# A nanobody against a DUF6898 domain

A leucine on one strand of the target, approached by side chains from both the nanobody's loops and its framework, is the landmark of this site. The target is a DUF6898 domain-containing protein from a Rhodospirillaceae bacterium. Nothing here was measured in a laboratory: every structure and outcome is computed.

Target sequence: MARNTRPGRGSQRGSGASYLVEFQVIGASVKVSAIDPVSLLEVSIVGPASASEAELSRLAVRKLEYMLRKKAAPPDTRPGIKV

Starting nanobody: QVQLVESGGGLVQAGDSLRLSCAASGRISSIRIAAWFRQAPGKEREFVAAIKWSGGTTYYADSVRGRFTISKDNAKNTVNLRMNSLKSEDTAIYYCAARVLLDGGTDNDDNYELYWGQGTQVTVSS

Folding the sequences together gives this model.
């Protein structure tokens, strides 16, 4: 079982939007999922069960924010864009 | 395309329980996450709960955590919201939503769209 400490806390303090974070223990690993509750964009990371929940949450939120920034920018349809 | 139909709303008293259901039809294999939102009069629509279509990870807004439970019935292709210990502040139109992968999209392309149901009214009186 994931630890019961404050799922969804801390990660909800992004700029202008609350993000939710959930932890799921899978064997010796923890899957950390983060969701933007406006767009329902969801990302996940996997880390060792020994890592702190705060660090794992921060990494998951950073991944989510990167993906949201990428999606919010107008797509460039010209050839040669690395997206 | 995906169609979402909510049911189960109604008038209840504070402290009561109510169960909302959202029936999904159409291209349901393209759904990636389903959710409930709500909108009270004069307020912006707000997130309530979500469930990942595969794997079943759930998410809740802090205002409903511990009182509401989102679940999915794979046999019926429904997403349910069980609401316990209802309060007057839970009065709202509740909307089912789904994030759906569009044709030509992949997990890396982010070609997704949100689909919305028409909503079901929940009124909690004192």
């Amino acid at each position: 079982m994931a630890r019961n400490t404050r799922p969804g806390r801390g990660s909800q303090r992004g700029s202008g939007a609350s993000y939710l974070v959930e932890f799921q223990v899978i064997g010796a690993s923890v899957k950390v999922s983060a969701i933007d509750p406006v767009s329902l964009l969801e990302v996940s990371i996997v880390g060792p069960a020994s890592a702190s929940e705060a660090e794992l949450s921060r990494l998951a939120v950073r991944k989510l924010e990167y993906m949201l920034r990428k999606k919010a920018a107008p797509p460039d349809t010209r050839p040669g864009i690395k997206v | 395309q995906v169609q979402l139909v909510e049911s189960g709303g109604g008038l209840v008293q504070a402290g009561d329980s109510l169960r909302l259901s959202c029936a999904a039809s159409g291209r349901i294999s393209s759904i990636r996450i389903a959710a409930w939102f709500r909108q009270a009069p004069g307020k912006e629509r707000e997130f309530v709960a979500a469930i990942k279509w595969s794997g079943g990870t759930t998410y809740y807004a802090d205002s409903v955590r511990g009182r509401f439970t989102i679940s999915k019935d794979n046999a019926k292709n429904t997403v349910n919201l069980r609401m316990n210990s209802l309060k007057s502040e839970d009065t709202a139109i509740y909307y089912c939503a789904a994030r759906v992968l569009l044709d030509g999209g992949t997990d890396n392309d982010d070609n997704y769209e949100l689909y919305w149901g028409q909503g079901t009214q929940v009124t909690v009186s004192s």

Numbering runs sequentially along each chain, not by an antibody scheme. The leucine is target Leu40, initially contacted by binder Ile33, Ala35, Phe37, Phe47, Arg99 and Leu114. Nearby, binder Lys52 and Tyr59 meet target Glu42.

Every swap is in the binder, and each trial is compared with the incumbent, the best design so far.

## CDR3 and CDR2 along the strands

Q: What do Arg99Asn and Asp110Ser, both in CDR3, do in trial 1?

A: They come out behind in the prediction. Arg99 lies against target Leu40 and Leu41, despite the nearby positive charge of Lys71, while Asp110 only grazes the target. Asparagine may be too short to replace arginine's long aliphatic stem, but the variant has no reliable placement, so its contacts cannot be read.

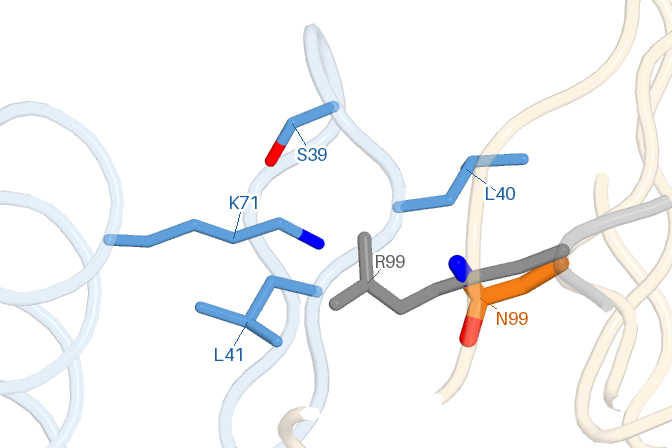
Arg99Asn near target Leu40, Leu41 and Lys71, with the old side chain gray, the new one orange and target residues blue. Here and below, any dashes link polar atoms that lie close in one sampled model; a bond that most other predictions lack is treated as absent in the text.

Q: How does trial 2 fare with Thr57Asn and Tyr59Gly in CDR2?

A: It scores below the incumbent. Tyr59 covers target Leu20, Glu22, Ser33 and Ile35 and hydrogen-bonds to Glu42, whereas Thr57 is peripheral. Removing the ring is the likelier cause, though this variant's position is also uncertain.

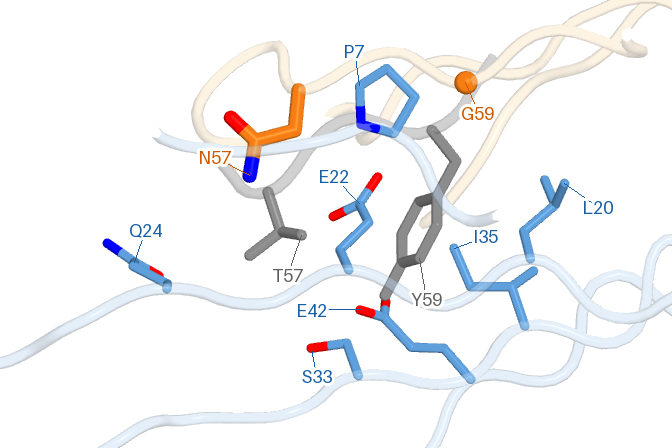
Tyr59Gly and Thr57Asn near target Leu20, Glu22, Ile35 and Glu42.

Q: Trial 3 combines Ile33Trp in CDR1 with Thr58Lys and Tyr59Val. What follows?

A: The design falls far behind, again without a dependable complex. Tryptophan may crowd the space where Ile33 meets target Ile35 and Leu40, and valine cannot span what tyrosine covers. Thr58 only brushes target Glu22. The effects cannot be separated.

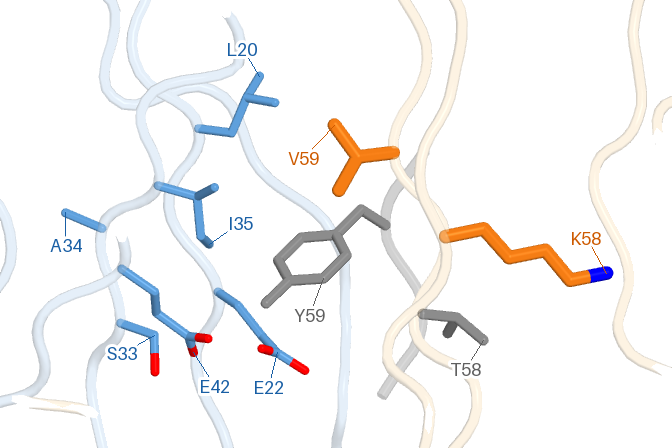
Tyr59Val and Thr58Lys near target Leu20, Glu22, Ser33 and Ile35.

Q: What comes of Gly55Asp and Tyr59Phe in trial 4?

A: The pair comes out ahead and is carried forward. Where glycine had no lasting contact, Asp55 forms a salt bridge with target Lys31. Phe59 gives up the hydrogen bond to target Glu42 but keeps the ring over Leu20, Glu22, Ser33 and Ile35, and reaches Ala34 as the binder resettles. Either the charge pairing or the more hydrophobic ring could explain the gain.

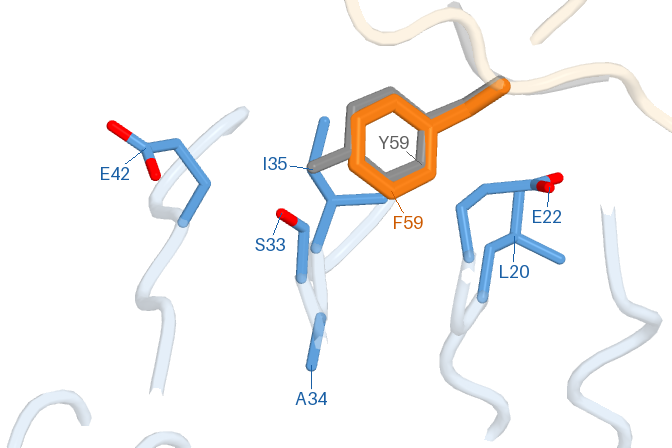
Tyr59Phe over target Leu20, Glu22, Ser33, Ala34 and Ile35.

## Around target Leu40 and Glu42

Q: Where do Asp55Ser and the CDR3 swaps Ala97Met and Arg99Lys leave trial 5?

A: Far below the incumbent. Ser55 trades the salt bridge with target Lys31 for a hydrogen bond to Glu22. Met97 and Lys99 both touch target Leu40, and Lys99 bonds to its backbone, but the binder moves and framework Phe37 and Phe47 lose that leucine. The new contacts apparently do not repay those lost.

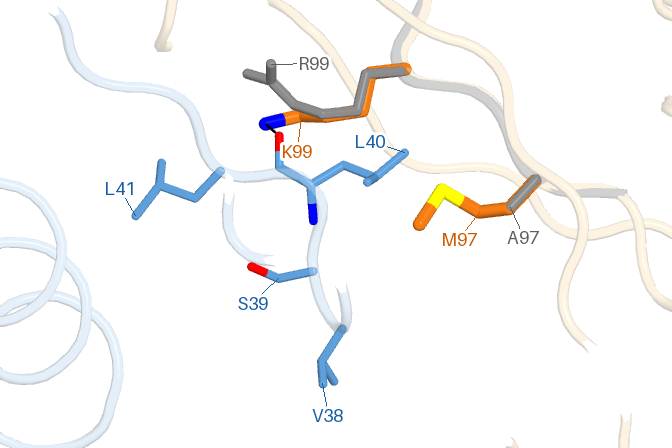
Arg99Lys and Ala97Met near target Ser39, Leu40 and Leu41, with the old binder overlaid on the new pose.

Q: What happens in trial 6 with Ile33Thr and, in CDR2, Lys52Gly?

A: The prediction puts them behind. Thr33 gives up isoleucine's contact with target Ile35, touching Leu40 and hydrogen-bonding to Glu42 instead. Gly52 escapes the positive charge of target Lys31, but forfeits lysine's salt bridge with Glu42 and hydrogen bond to Ser33. In this design, those losses seem to outweigh the relief.

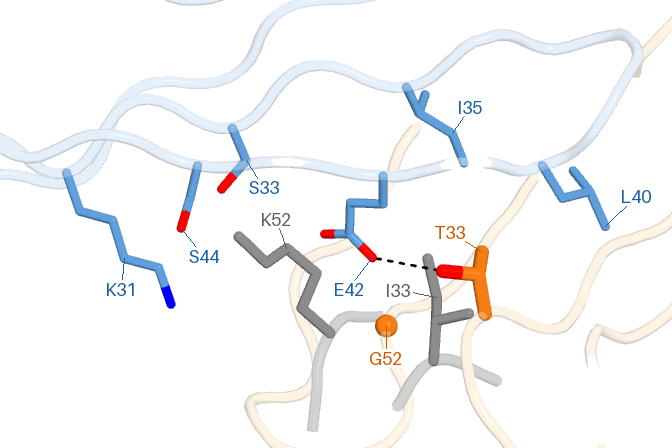
Ile33Thr and Lys52Gly near target Lys31, Ile35, Leu40 and Glu42.

Q: How do Ile33Leu and Thr57Ile perform in trial 7?

A: They score below the incumbent. Leu33 keeps target Ile35 and exchanges Glu42 for Leu40. Ile57 presses a nonpolar side chain against target Glu22, whose salt bridge with framework Arg65 disappears, and Phe59 loses target Ser33. Covering a carboxylate while it loses a charged partner is plausibly costly.

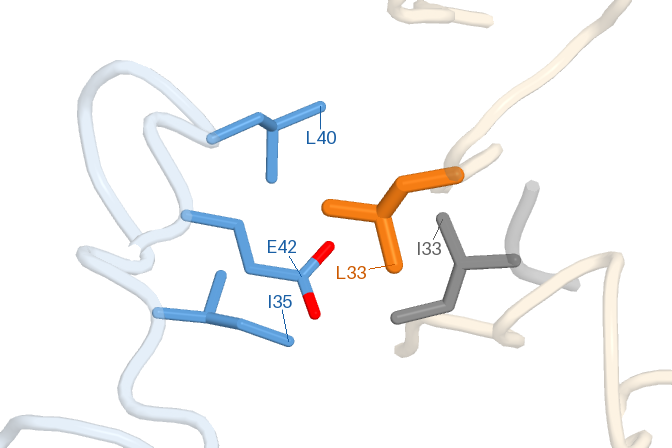
Ile33Leu beside target Ile35, Leu40 and Glu42.

Q: Trial 8 pairs Ile33Leu with Phe59Ile. What is the result?

A: This design lands far behind. Leu33 behaves as before. Ile59 retains target Leu20, Glu22 and Ile35 but not Ser33 or Ala34, and binder Phe47 parts from target Leu40. The deeper fall suggests that a branched side chain is a poor substitute for a flat ring here.

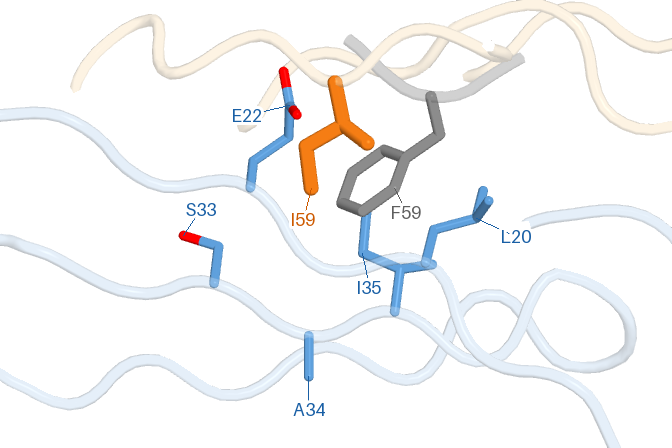
Phe59Ile over target Leu20, Glu22, Ser33, Ala34 and Ile35.

Q: What does trial 9 give with Arg32Phe in CDR1 and Arg99Tyr?

A: It scores far below the incumbent. Arg32 forms a salt bridge with target Glu42, which Phe32 merely skims, having no polar group to offer. Tyr99 stays against target Leu40 and bonds to the Ser39 backbone, so the contacts point more clearly to position 32, without isolating it.

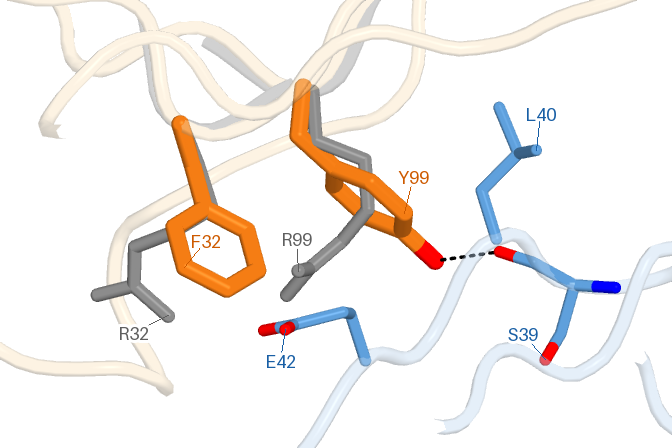
Arg99Tyr and Arg32Phe near target Ser39, Leu40 and Glu42, with the old binder overlaid on the new pose.

Q: And Arg32Pro with the CDR3 swap Leu114Met, in trial 10?

A: These come out behind. Met114 keeps target Leu40 and adds Ser39, and binder Asp109 gains a backbone hydrogen bond with target Lys71. Pro32, however, loses touch with the target. Proline cannot donate a hydrogen bond and restricts the loop, so the lost link to target Glu42 is a reasonable suspect.

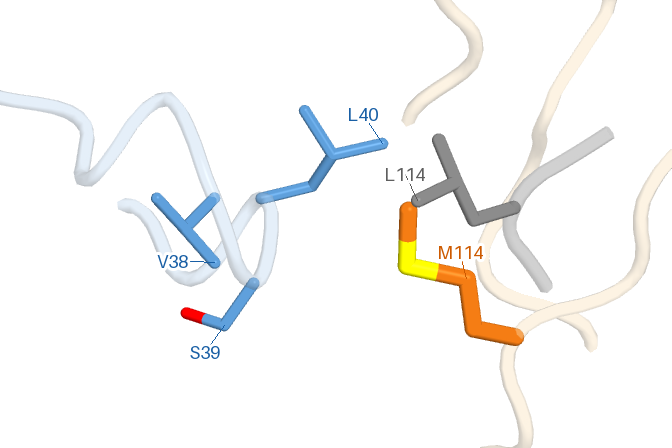
Leu114Met beside target Val38, Ser39 and Leu40.

## The loops at the rim

Q: Trial 11 makes Asp55Gly, Phe59Tyr and, in CDR3, Asp103Ala. How does it compare?

A: It trails the incumbent in the prediction. The binder shifts and Tyr59 regains its hydrogen bond to target Glu42, but the contact with Ala34 and the salt bridge from position 55 to Lys31 are gone. Position 103 stays clear of the target either way. This largely reverses trial 4, supporting that pair of swaps without separating them.

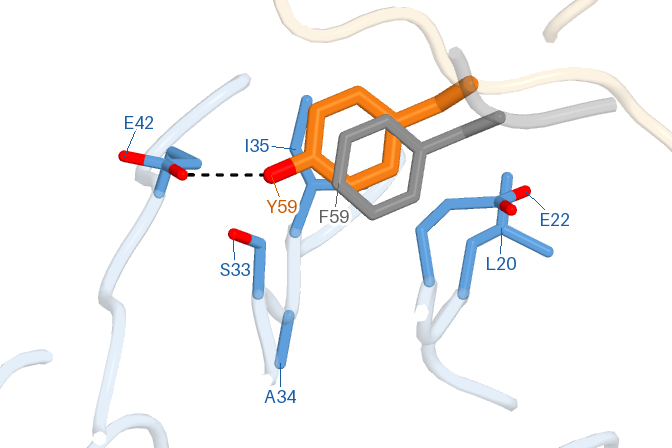
Phe59Tyr near target Leu20, Ser33, Ala34, Ile35 and Glu42.

Q: What is the effect of Ile33Leu with Asp109Thr, in CDR3, in trial 12?

A: The variant scores lower. Leu33 again exchanges target Glu42 for Leu40, while position 109 goes from grazing target Met67 and Lys71 to grazing Leu41. These small changes explain little. Leu33 has accompanied a loss each time, though never alone.

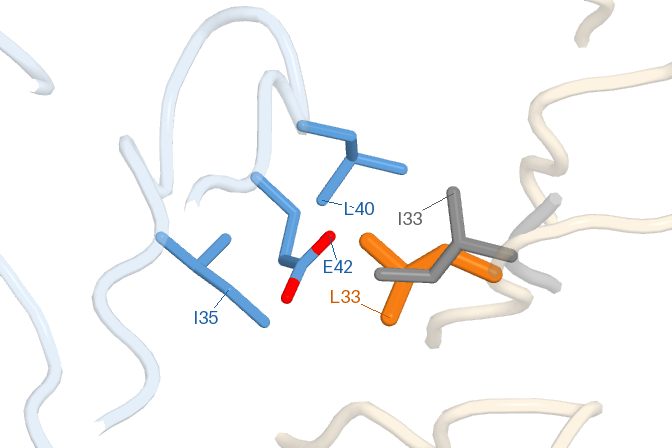
Ile33Leu among target Ile35, Leu40 and Glu42.

Q: How does trial 13 turn out with Arg32His, Thr58Arg and the CDR3 swap Gly104Asp?

A: It scores above the incumbent and takes its place. His32 replaces the salt bridge to target Glu42 with a hydrogen bond and close packing. Arg58, like threonine, only brushes target Glu22, and position 104 remains out of contact. A compact polar ring may suit Glu42 better than a flexible arginine, although the other swaps could contribute indirectly.

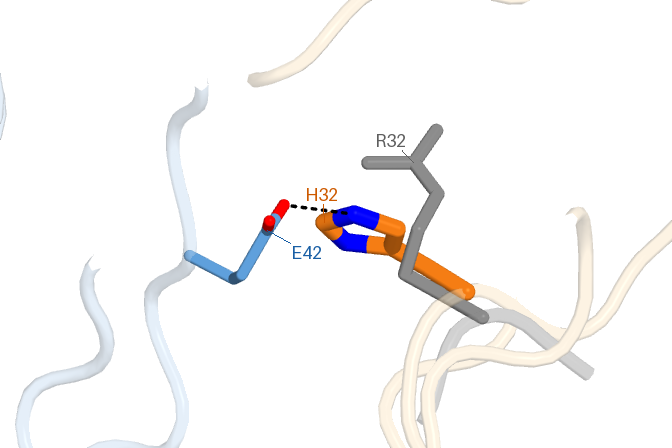
Arg32His beside target Glu42.

Q: What do Ile33Thr and the CDR3 swaps Asn111Glu and Glu113Lys bring in trial 14?

A: The prediction is about level, so the incumbent stays. Thr33 exchanges isoleucine's packing against target Ile35, Leu40 and Glu42 for a hydrogen bond to the Leu40 backbone, and binder His32 bonds to the backbone of target Glu42. Neither CDR3 position engages the target, before or after. Polar gains may balance the lost packing.

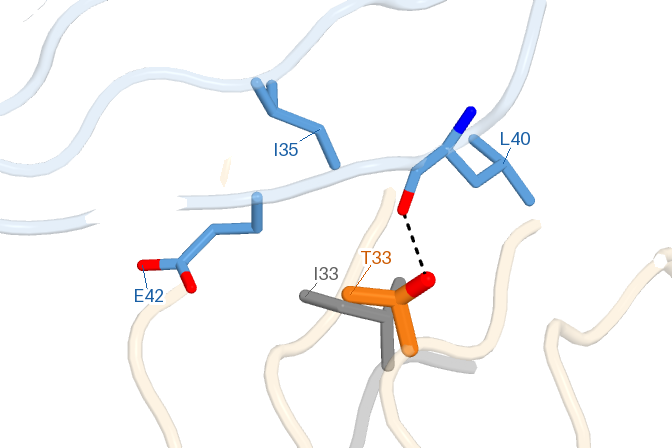
Ile33Thr near target Ile35, Leu40 and Glu42.

## Across the sheet from target Lys31 to Leu40

Q: Where does trial 15 land with Asp55Asn and Arg99Phe?

A: Far behind the incumbent. Neutral Asn55 loses the salt bridge with target Lys31, and Phe99 only skims target Ser39 and Leu40, where arginine lay along Leu40 and Leu41. Much as in trial 5, the binder moves, its Lys52 pairs with target Glu22, and its Phe47 leaves target Leu40. Both trials alter positions 55 and 99, so either could be holding the orientation.

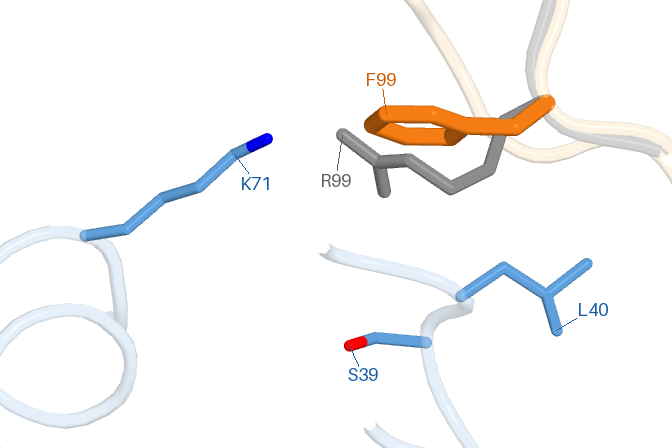
Arg99Phe near target Ser39, Leu40 and Lys71, with the old binder overlaid on the new pose.

Q: Trial 16 makes Ala50Leu, Thr57Ser and Phe59Arg, all in CDR2. What happens?

A: The design scores far lower. Leu50 reaches target Leu20 and Ile35, while Ser57 lets go of Glu22. Arg59 keeps target Leu20 but leaves Ser33 and Ile35 for Pro7 and the Val21 backbone. The binder is displaced, separating its Asp55 from target Lys31 and its Phe47 from target Leu40. Added bulk at 50 and the missing ring at 59 could both disturb the fit.

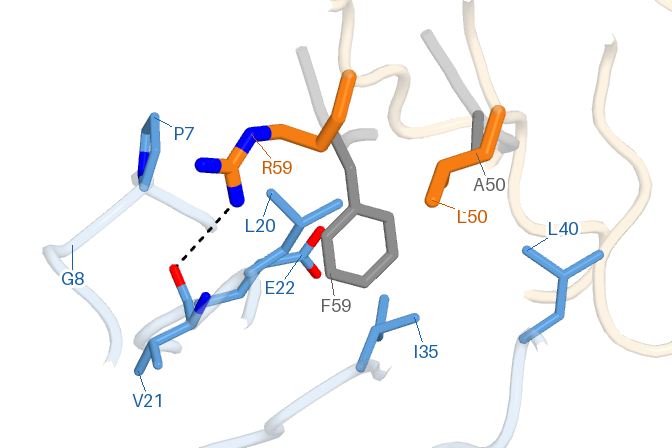
Phe59Arg and Ala50Leu near target Pro7, Leu20, Val21 and Ile35.

Q: What do Ile33Thr and Lys52Gly do on the present incumbent, in trial 17?

A: They come out ahead and are kept. Thr33 rests against target Leu40 and hydrogen-bonds to its backbone, while binder His32 bonds to the backbone of target Glu42. Gly52 removes both the salt bridge with target Glu42 and the like-charge approach to Lys31. The gain comes even though binder Phe47 loses target Leu40 and binder Asp55 now lies near acidic target Glu42.

The same swaps fell behind in trial 6, before His32, Arg58 and Asp104 were present. Perhaps the backbone bonds from His32 and Thr33 together make Lys52 dispensable.

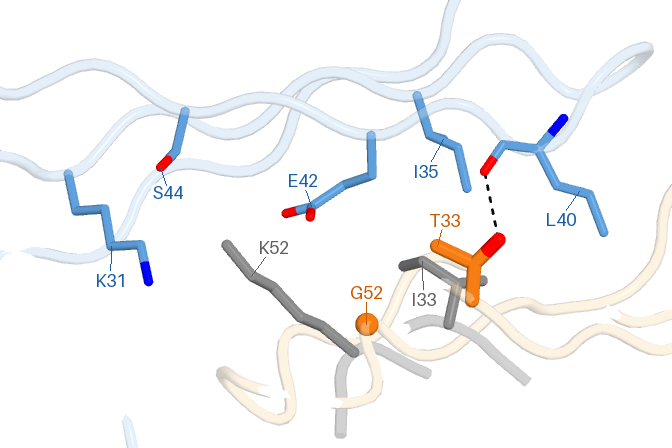
Ile33Thr and Lys52Gly near target Lys31, Ile35, Leu40 and Glu42.

## What this target wants

The best design overall is that of trial 17, carrying Arg32His, Ile33Thr, Lys52Gly, Gly55Asp, Thr58Arg, Tyr59Phe and Gly104Asp. It scores far above the start, with a confidently predicted interface.

Final nanobody: QVQLVESGGGLVQAGDSLRLSCAASGRISSIHTAAWFRQAPGKEREFVAAIGWSDGTRFYADSVRGRFTISKDNAKNTVNLRMNSLKSEDTAIYYCAARVLLDDGTDNDDNYELYWGQGTQVTVSS

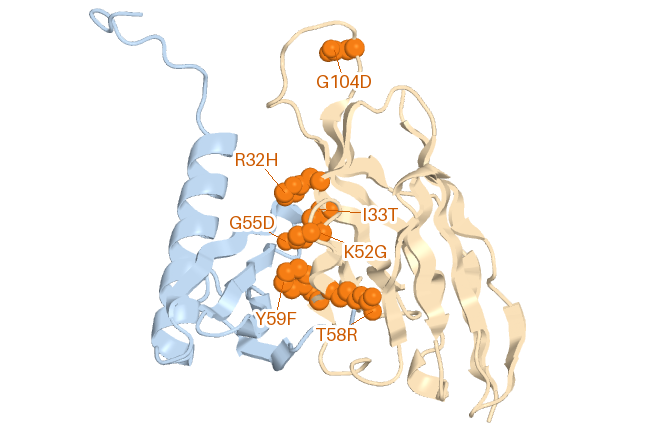
The whole final complex, with the target pale blue, the binder pale orange and side chains that differ from the start shown as orange spheres.

Because swaps came in groups, these preferences are inferences. The predictions favor surrounding target Leu40 with binder Ala35, Phe37, Leu114 and the long stem of Arg99, while Phe47 covers target Leu20 and Pro37. They favor an aromatic ring at binder position 59, preferably phenylalanine, across target Leu20, Ser33, Ala34 and Ile35.

Around that core, they favor polar partners: binder His32 and Thr33 for the backbone of target Glu42 and Leu40, Asp55 for target Lys31, and Arg65 for target Glu22. Glycine at 52 is favored only alongside Thr33 and the swaps of trial 13.

The predictions argue against losing the ring at 59 or the acid at 55, replacing Arg99, placing phenylalanine or proline at 32, and using leucine or tryptophan at 33. They also warn against new contacts that come at the price of moving the binder off its hold on target Leu40 and Lys31.